# Reading a Protease Surface: Binder Edits on Ubiquitinyl Hydrolase 1

How does a small protein hold a surface that is greasy in one place and charged in the next? Oily side chains suit the greasy part but leave charges and hydrogen-bonding groups unanswered; polar ones do the reverse. The target here is ubiquitinyl hydrolase 1 from Rhabditomorpha, an enzyme that cuts ubiquitin from other proteins. The binder is an 85-residue minibinder built mostly of strands.

Every structure and binding outcome below is computed by a model; none is measured.

Target sequence: MYHERQSRQMCLVHALNALFQKPHFTSESLDEICYSLNESRWFNPHRSMLGLGNYDANVLMSALAMYDYQVSKQNLVRLMERICFENIDALIVNIPSKNYIPFWKGRHWYTVLRQDNNRYFNLDSKLDEPEEITDIVGYCRSLLSKTADSNQIFLVGKGDSSRFVSAE

Starting binder: MTVRIRQVGSSQVRTVDLREGSSRTVRFRDLDGEEVTVTIQYGPRDVVFVWFEEEDVTTIFVVNRRKYPRFSVNFDFQRYEIEFR

On the target, helix residues L37, M61, A65 and M66 offer greasy packing. Nearby lie the strand Q70 to K73, the acids D68 and D160, and the bases R47, R78 and R82. The model cannot settle on how the starting binder sits here, so its contacts are unknown. Each step edits the best design so far.

## The turn between strands 4 and 5

I only have budget for variants that improve binding. Does P44->S/F49->Y, on binder strands 4 and 5, qualify?

Result: It doesn't; predicted binding goes down, and the starting design stays the best so far. Neither version has a dependable placement, so contacts cannot explain the drop. Both edits add a hydroxyl, which may suit a greasy surface poorly, but the pair doesn't show which one matters.

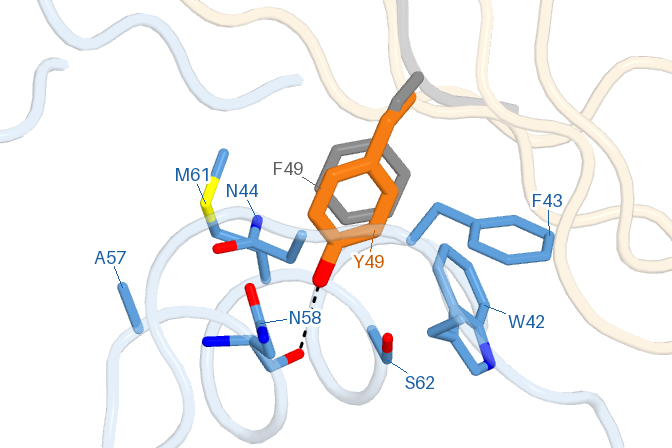
Close-up of F49->Y, with the old side chain gray, the new one orange, and target residues including W42, F43, N58 and M61 blue. Dashes in these pictures mark polar contacts in a single prediction; the text counts only contacts that most of the models share.

Assume R45->G were introduced in the binder's loop between strands 4 and 5. Is binding to the target predicted to drop?

Result: Yes, it is predicted to drop, and R45 stays. This edit stands alone, so the loss belongs to it. Glycine has no side chain, so the likely cost is arginine's reach and charge. With no reliable pose before or after, the partner it might lose can't be named.

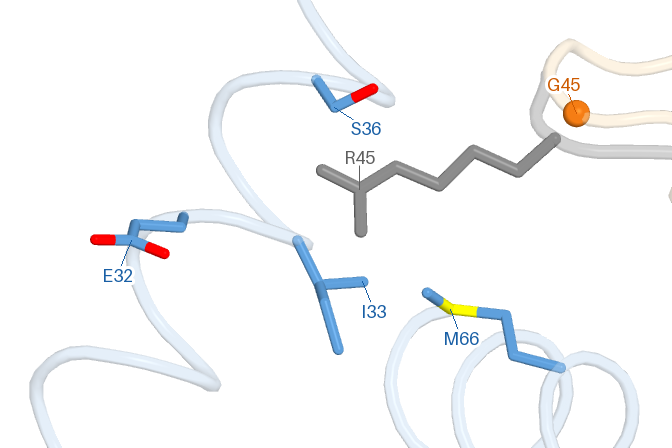
Close-up of R45->G beside target residues E32, I33, S36 and M66.

If the T39->N/P44->S/K67->L variant were made, would it lose grip on the target?

Result: Yes, its grip is predicted to loosen, and none of the three edits is kept. T39 and P44 sit on binder strand 4, K67 in a loop. P44->S returns here in new company and again lands in a weaker set, though still not tested alone. K67->L trades a positive charge for a greasy side chain, a possible cost near acids. The model gives no trustworthy contacts to check this.

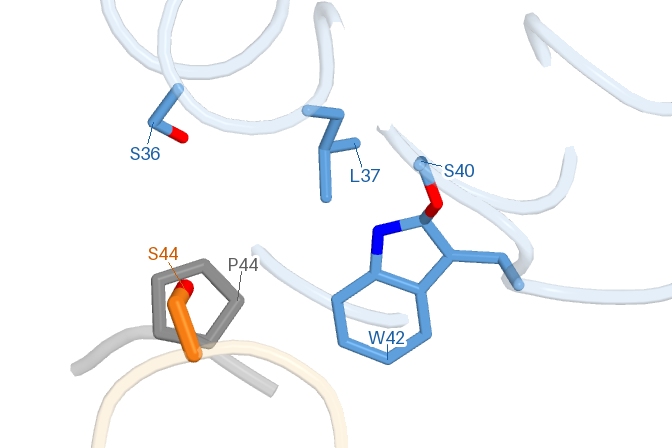
Close-up of P44->S beside target residues S36, L37, S40 and W42.

## Strand faces and the far loop

I only have budget for variants that improve binding. Does Q41->S/F61->Y/Y68->R qualify?

Result: It doesn't; predicted binding goes down, and the starting design remains the best so far. Q41 is on binder strand 4, F61 on strand 6 and Y68 in a loop. Serine is shorter than glutamine, tyrosine adds a hydroxyl to phenylalanine, and arginine replaces an aromatic ring with a charge. Any of these could hurt; without a settled pose, the blame can't be divided.

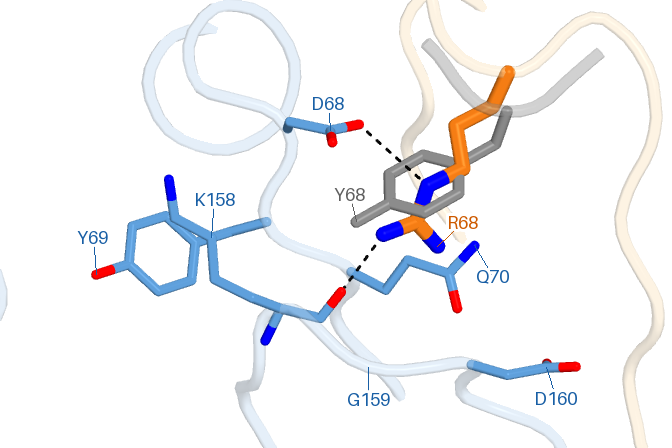
Close-up of Y68->R beside target residues D68, Y69, Q70, K158, G159 and D160.

Assume R79->S were introduced on binder strand 8. Is binding to the target predicted to drop?

Result: Yes, predicted to drop, so R79 stays. The edit is alone, so the loss is its own. Serine is small and uncharged, and the missing positive charge may be what counts on a target surface that carries acids. The pose is too uncertain to show a contact being lost.

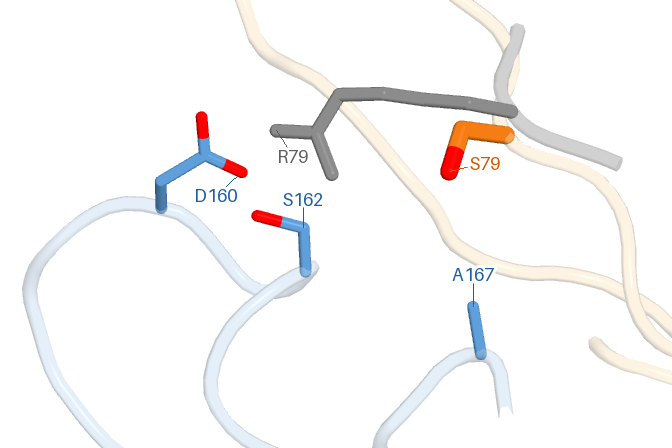
Close-up of R79->S beside target residues D160, S162 and A167.

If the V47->R variant were made on binder strand 5, would it lose grip on the target?

Result: Yes, its grip is predicted to loosen, and V47 is kept. Again a single edit carries the loss. Valine is compact and greasy; arginine is long and charged, and burying a charge without a partner is costly. That is a plausible reason, but neither version is placed firmly enough to confirm it.

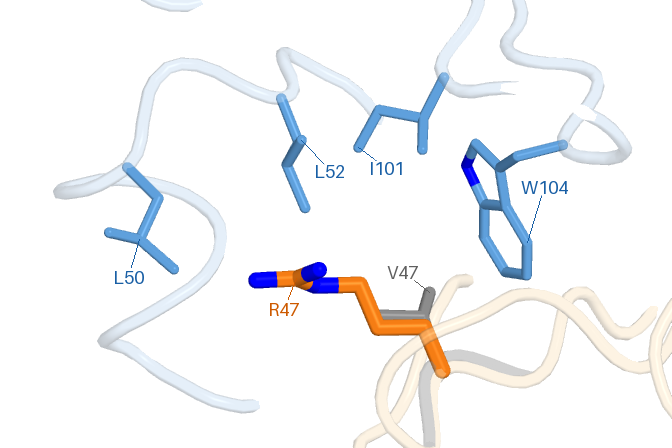
Close-up of V47->R, with the old binder laid onto the new pose, beside target residues L50, L52, I101 and W104.

I only have budget for variants that improve binding. Does N64->I, on binder strand 6, qualify?

Result: It doesn't; predicted binding goes down, and N64 stays. Isoleucine's side chain cannot hydrogen bond, while asparagine's can, so a lost polar partner is a reasonable guess. The model shows no dependable contact for either residue, so it remains a guess.

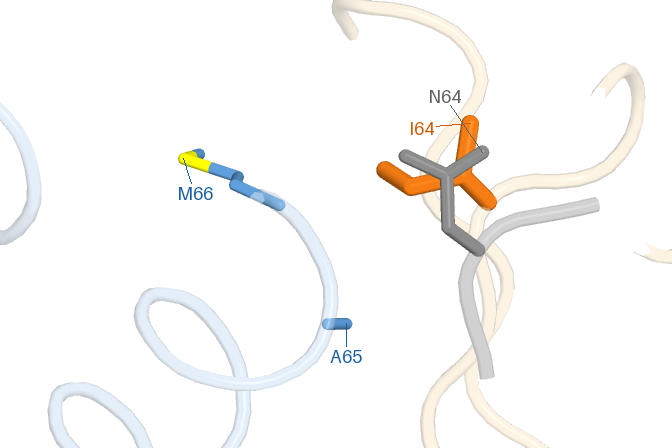
Close-up of N64->I beside target residues A65 and M66.

## Strands 4, 5 and 6

Assume W51->Y were introduced on binder strand 5. Is binding to the target predicted to drop?

Result: No, it's predicted to rise, and Y51 joins the best design so far. The model now finds a pose it can stand behind, in which Y51 just grazes the target's R47. Tyrosine keeps an aromatic ring but is smaller and carries a hydroxyl. So slight a contact doesn't explain the gain.

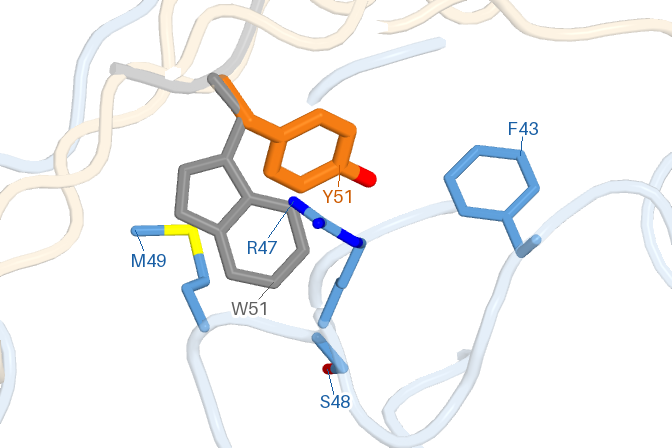
Close-up of W51->Y beside target residues F43, R47, S48 and M49.

If the V63->A variant were made on binder strand 6, would it lose grip on the target?

Result: No, its grip is predicted to tighten, and A63 is carried forward. Valine packs against the target's Q70, and the smaller alanine still does. What is new is the binder's F71, which now packs against Q70 too. Perhaps the smaller side chain leaves room for that ring.

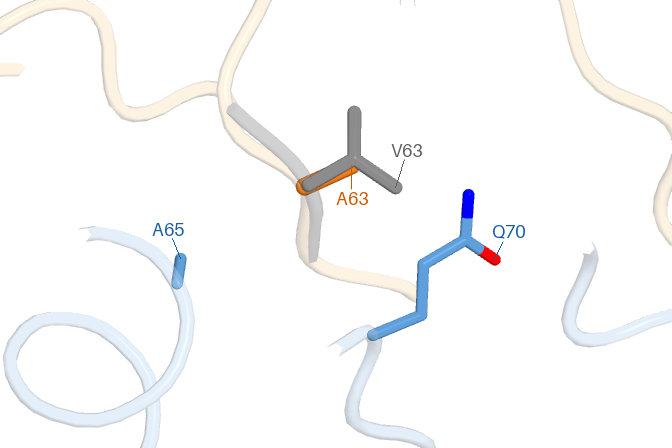
Close-up of V63->A beside target residues A65 and Q70.

I only have budget for variants that improve binding. Does Q41->E, on binder strand 4, qualify?

Result: It doesn't; predicted binding goes down, and Q41 stays. Glutamine's side chain hydrogen bonds to the backbone of the target's W42 and packs against F43. Glutamate packs on W42 instead and forms a salt bridge with R47. The new charge pair apparently doesn't repay what the neutral side chain gave: a salt bridge is no guaranteed gain.

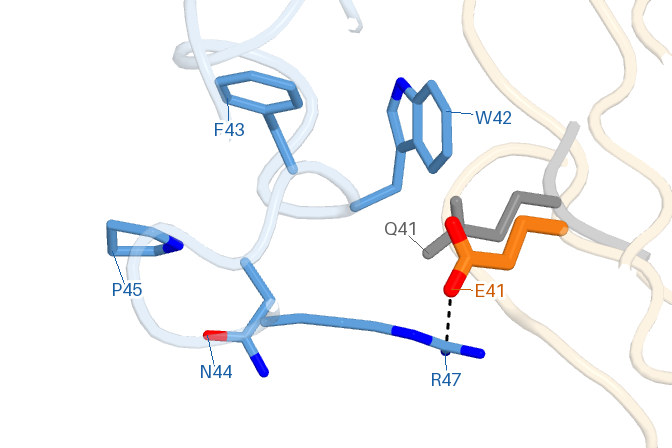
Close-up of Q41->E beside target residues W42, F43, N44, P45 and R47.

## The loops at the sheet's edges

Assume Y68->M/R70->K were introduced, in a binder loop and on strand 7. Is binding to the target predicted to drop?

Result: Yes, predicted to drop by a large margin, and both original residues stay. Y68 hydrogen bonds through its side chain to the backbone of the target's D68 and G159, and packs on D68, Q70 and G159. R70 only brushes D160. After the edits, the model loses its hold on the pose. Methionine has no hydroxyl to replace those hydrogen bonds, which may weigh heavily, but the two edits are not separated.

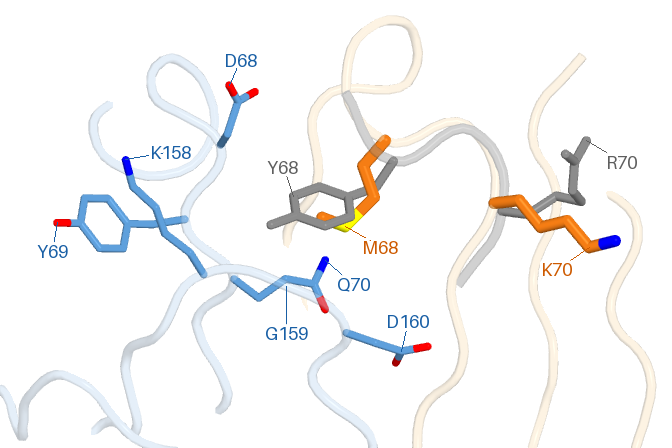
Close-up of Y68->M and R70->K beside target residues D68, Y69, Q70, K158, G159 and D160.

If the G43->L/R45->Y variant were made, on binder strand 4 and in the loop after it, would it lose grip on the target?

Result: No, its grip is predicted to tighten greatly, and both edits are carried forward. G43 has no lasting contact; L43 packs on the target's L37 and W42. R45 packs on M66; Y45 keeps that and adds packing and a hydrogen bond to S36. The binder's N64 also gains a hydrogen bond to the backbone of A65. Some packing by P44, V47 and F49 is lost. Greasy and aromatic surface likely suits this patch, though the pair shares the credit.

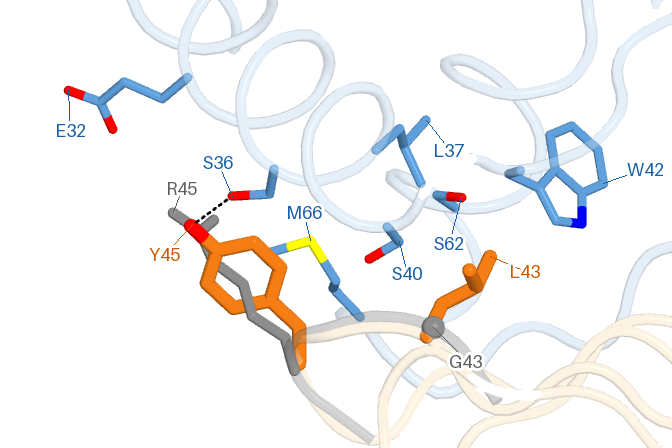
Close-up of R45->Y and G43->L beside target residues E32, S36, L37, S40, W42, S62 and M66.

I only have budget for variants that improve binding. Does Y45->E/F77->M, in two binder loops, qualify?

Result: It doesn't; predicted binding falls steeply, and Y45 and F77 stay. E45 still packs on the target's M66 but loses both contacts with S36. M77 keeps F77's packing on R82 but not on L79. Elsewhere, N64 loses its hydrogen bond to A65, while V62 gains packing on V71. A charge beside greasy M66 is a likely cost, but the share due to each edit is unknown.

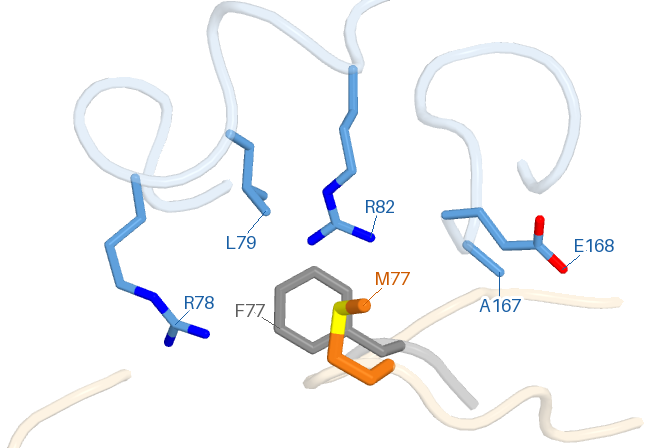
Close-up of F77->M beside target residues R78, L79, R82, A167 and E168.

## Strand 6 and its neighbors

Assume V57->D/I60->V/K67->S were introduced, two on binder strand 6 and one in the loop beyond. Is binding to the target predicted to drop?

Result: No, it's predicted to rise, and all three edits are carried forward. V57 merely grazes the target's N75, whereas D57 forms a salt bridge with R78, a natural match of opposite charges. V60 keeps the backbone hydrogen bonding with K73 and adds packing on M49 and K73. K67's salt bridge with D68 becomes a hydrogen bond from S67. Which edit helps most is not shown.

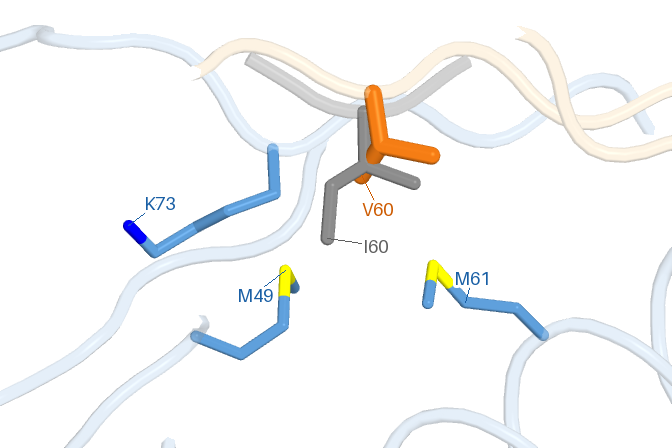
Close-up of I60->V beside target residues M49, M61 and K73.

If the A63->L/Y68->T/R79->E variant were made, would it lose grip on the target?

Result: Yes, its grip is predicted to loosen severely, and none of the edits is kept. L63 still packs on the target's Q70. T68 hydrogen bonds to Q70 but gives up Y68's hydrogen bonds to the backbone of D68 and G159, along with its packing. R79's faint touch on S162 disappears. Threonine is much smaller than tyrosine, which may explain part of the fall; three edits together leave the rest open.

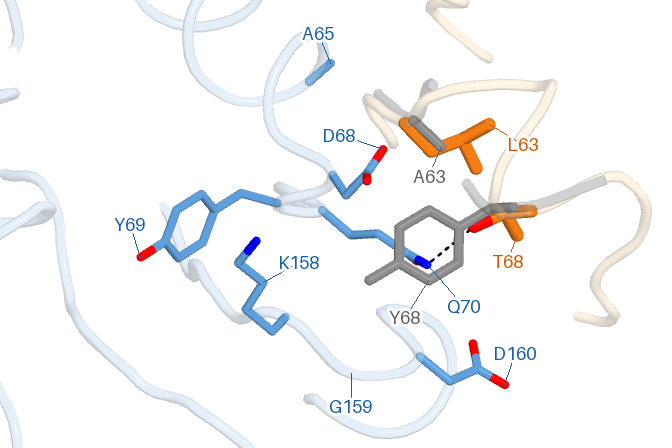
Close-up of Y68->T and A63->L beside target residues A65, D68, Y69, Q70, K158, G159 and D160.

I only have budget for variants that improve binding. Does L43->E/E53->P/Q78->E, on binder strands 4, 5 and 8, qualify?

Result: It doesn't; predicted binding is flat, and the best design so far is unchanged. E43 keeps L43's packing on the target's L37 and adds a salt bridge with R41. P53 loses E53's salt bridge with R47, and Q78's faint touch on A167 goes. Elsewhere, the binder's E54 gains a salt bridge with R78, while Y45 loses its hydrogen bond to S36. Gains and losses may simply offset each other.

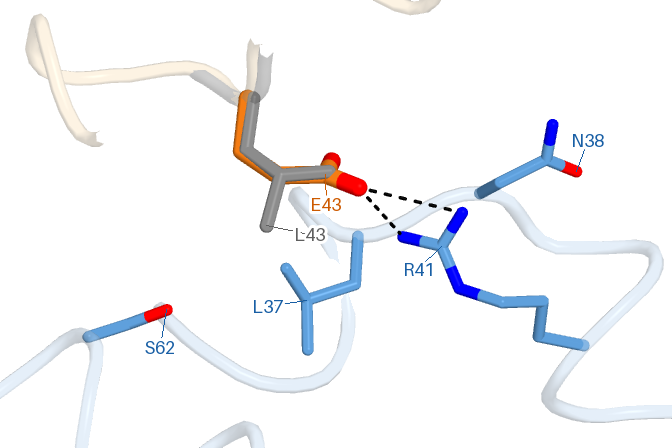
Close-up of L43->E beside target residues L37, N38, R41 and S62.

## The best design overall

The best design is the one that took up V57->D/I60->V/K67->S on top of the earlier gains. Its predicted binding is far better than the start's, and the model is confident of its interface.

Final binder: MTVRIRQVGSSQVRTVDLREGSSRTVRFRDLDGEEVTVTIQYLPYDVVFVYFEEEDDTTVFVANRRSYPRFSVNFDFQRYEIEFR

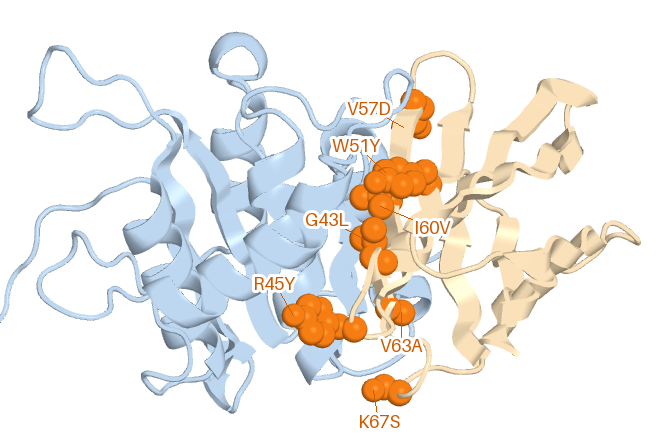
The whole final complex, with the target pale blue, the binder pale orange, and side chains that differ from the start shown as orange spheres.

## What this target wants from a binder

Beside the target's helices, the predictions favor greasy or aromatic side chains that can also meet S36. Y45 does both, and removing the side chain or placing glutamate there goes with weaker predictions. V47 should stay compact and uncharged. L43 suits L37, but glutamate is tolerated in a mixed set.

Along the target's strand, they favor a small A63 near Q70 and a polar N64 that can reach the backbone of A65. Q41 does better neutral than charged.

At the target's D68 and G159, they favor tyrosine at 68. Arginine, methionine and threonine all appear in weaker sets, though never alone. Serine at 67 can answer D68, and D57 can answer R78, but these came in together.

R79 is worth keeping although its contact is faint, and Y51 outperforms tryptophan for reasons the contacts don't reveal.

Avoid charges set against greasy patches, and avoid trading an established hydrogen bond for a new salt bridge on faith.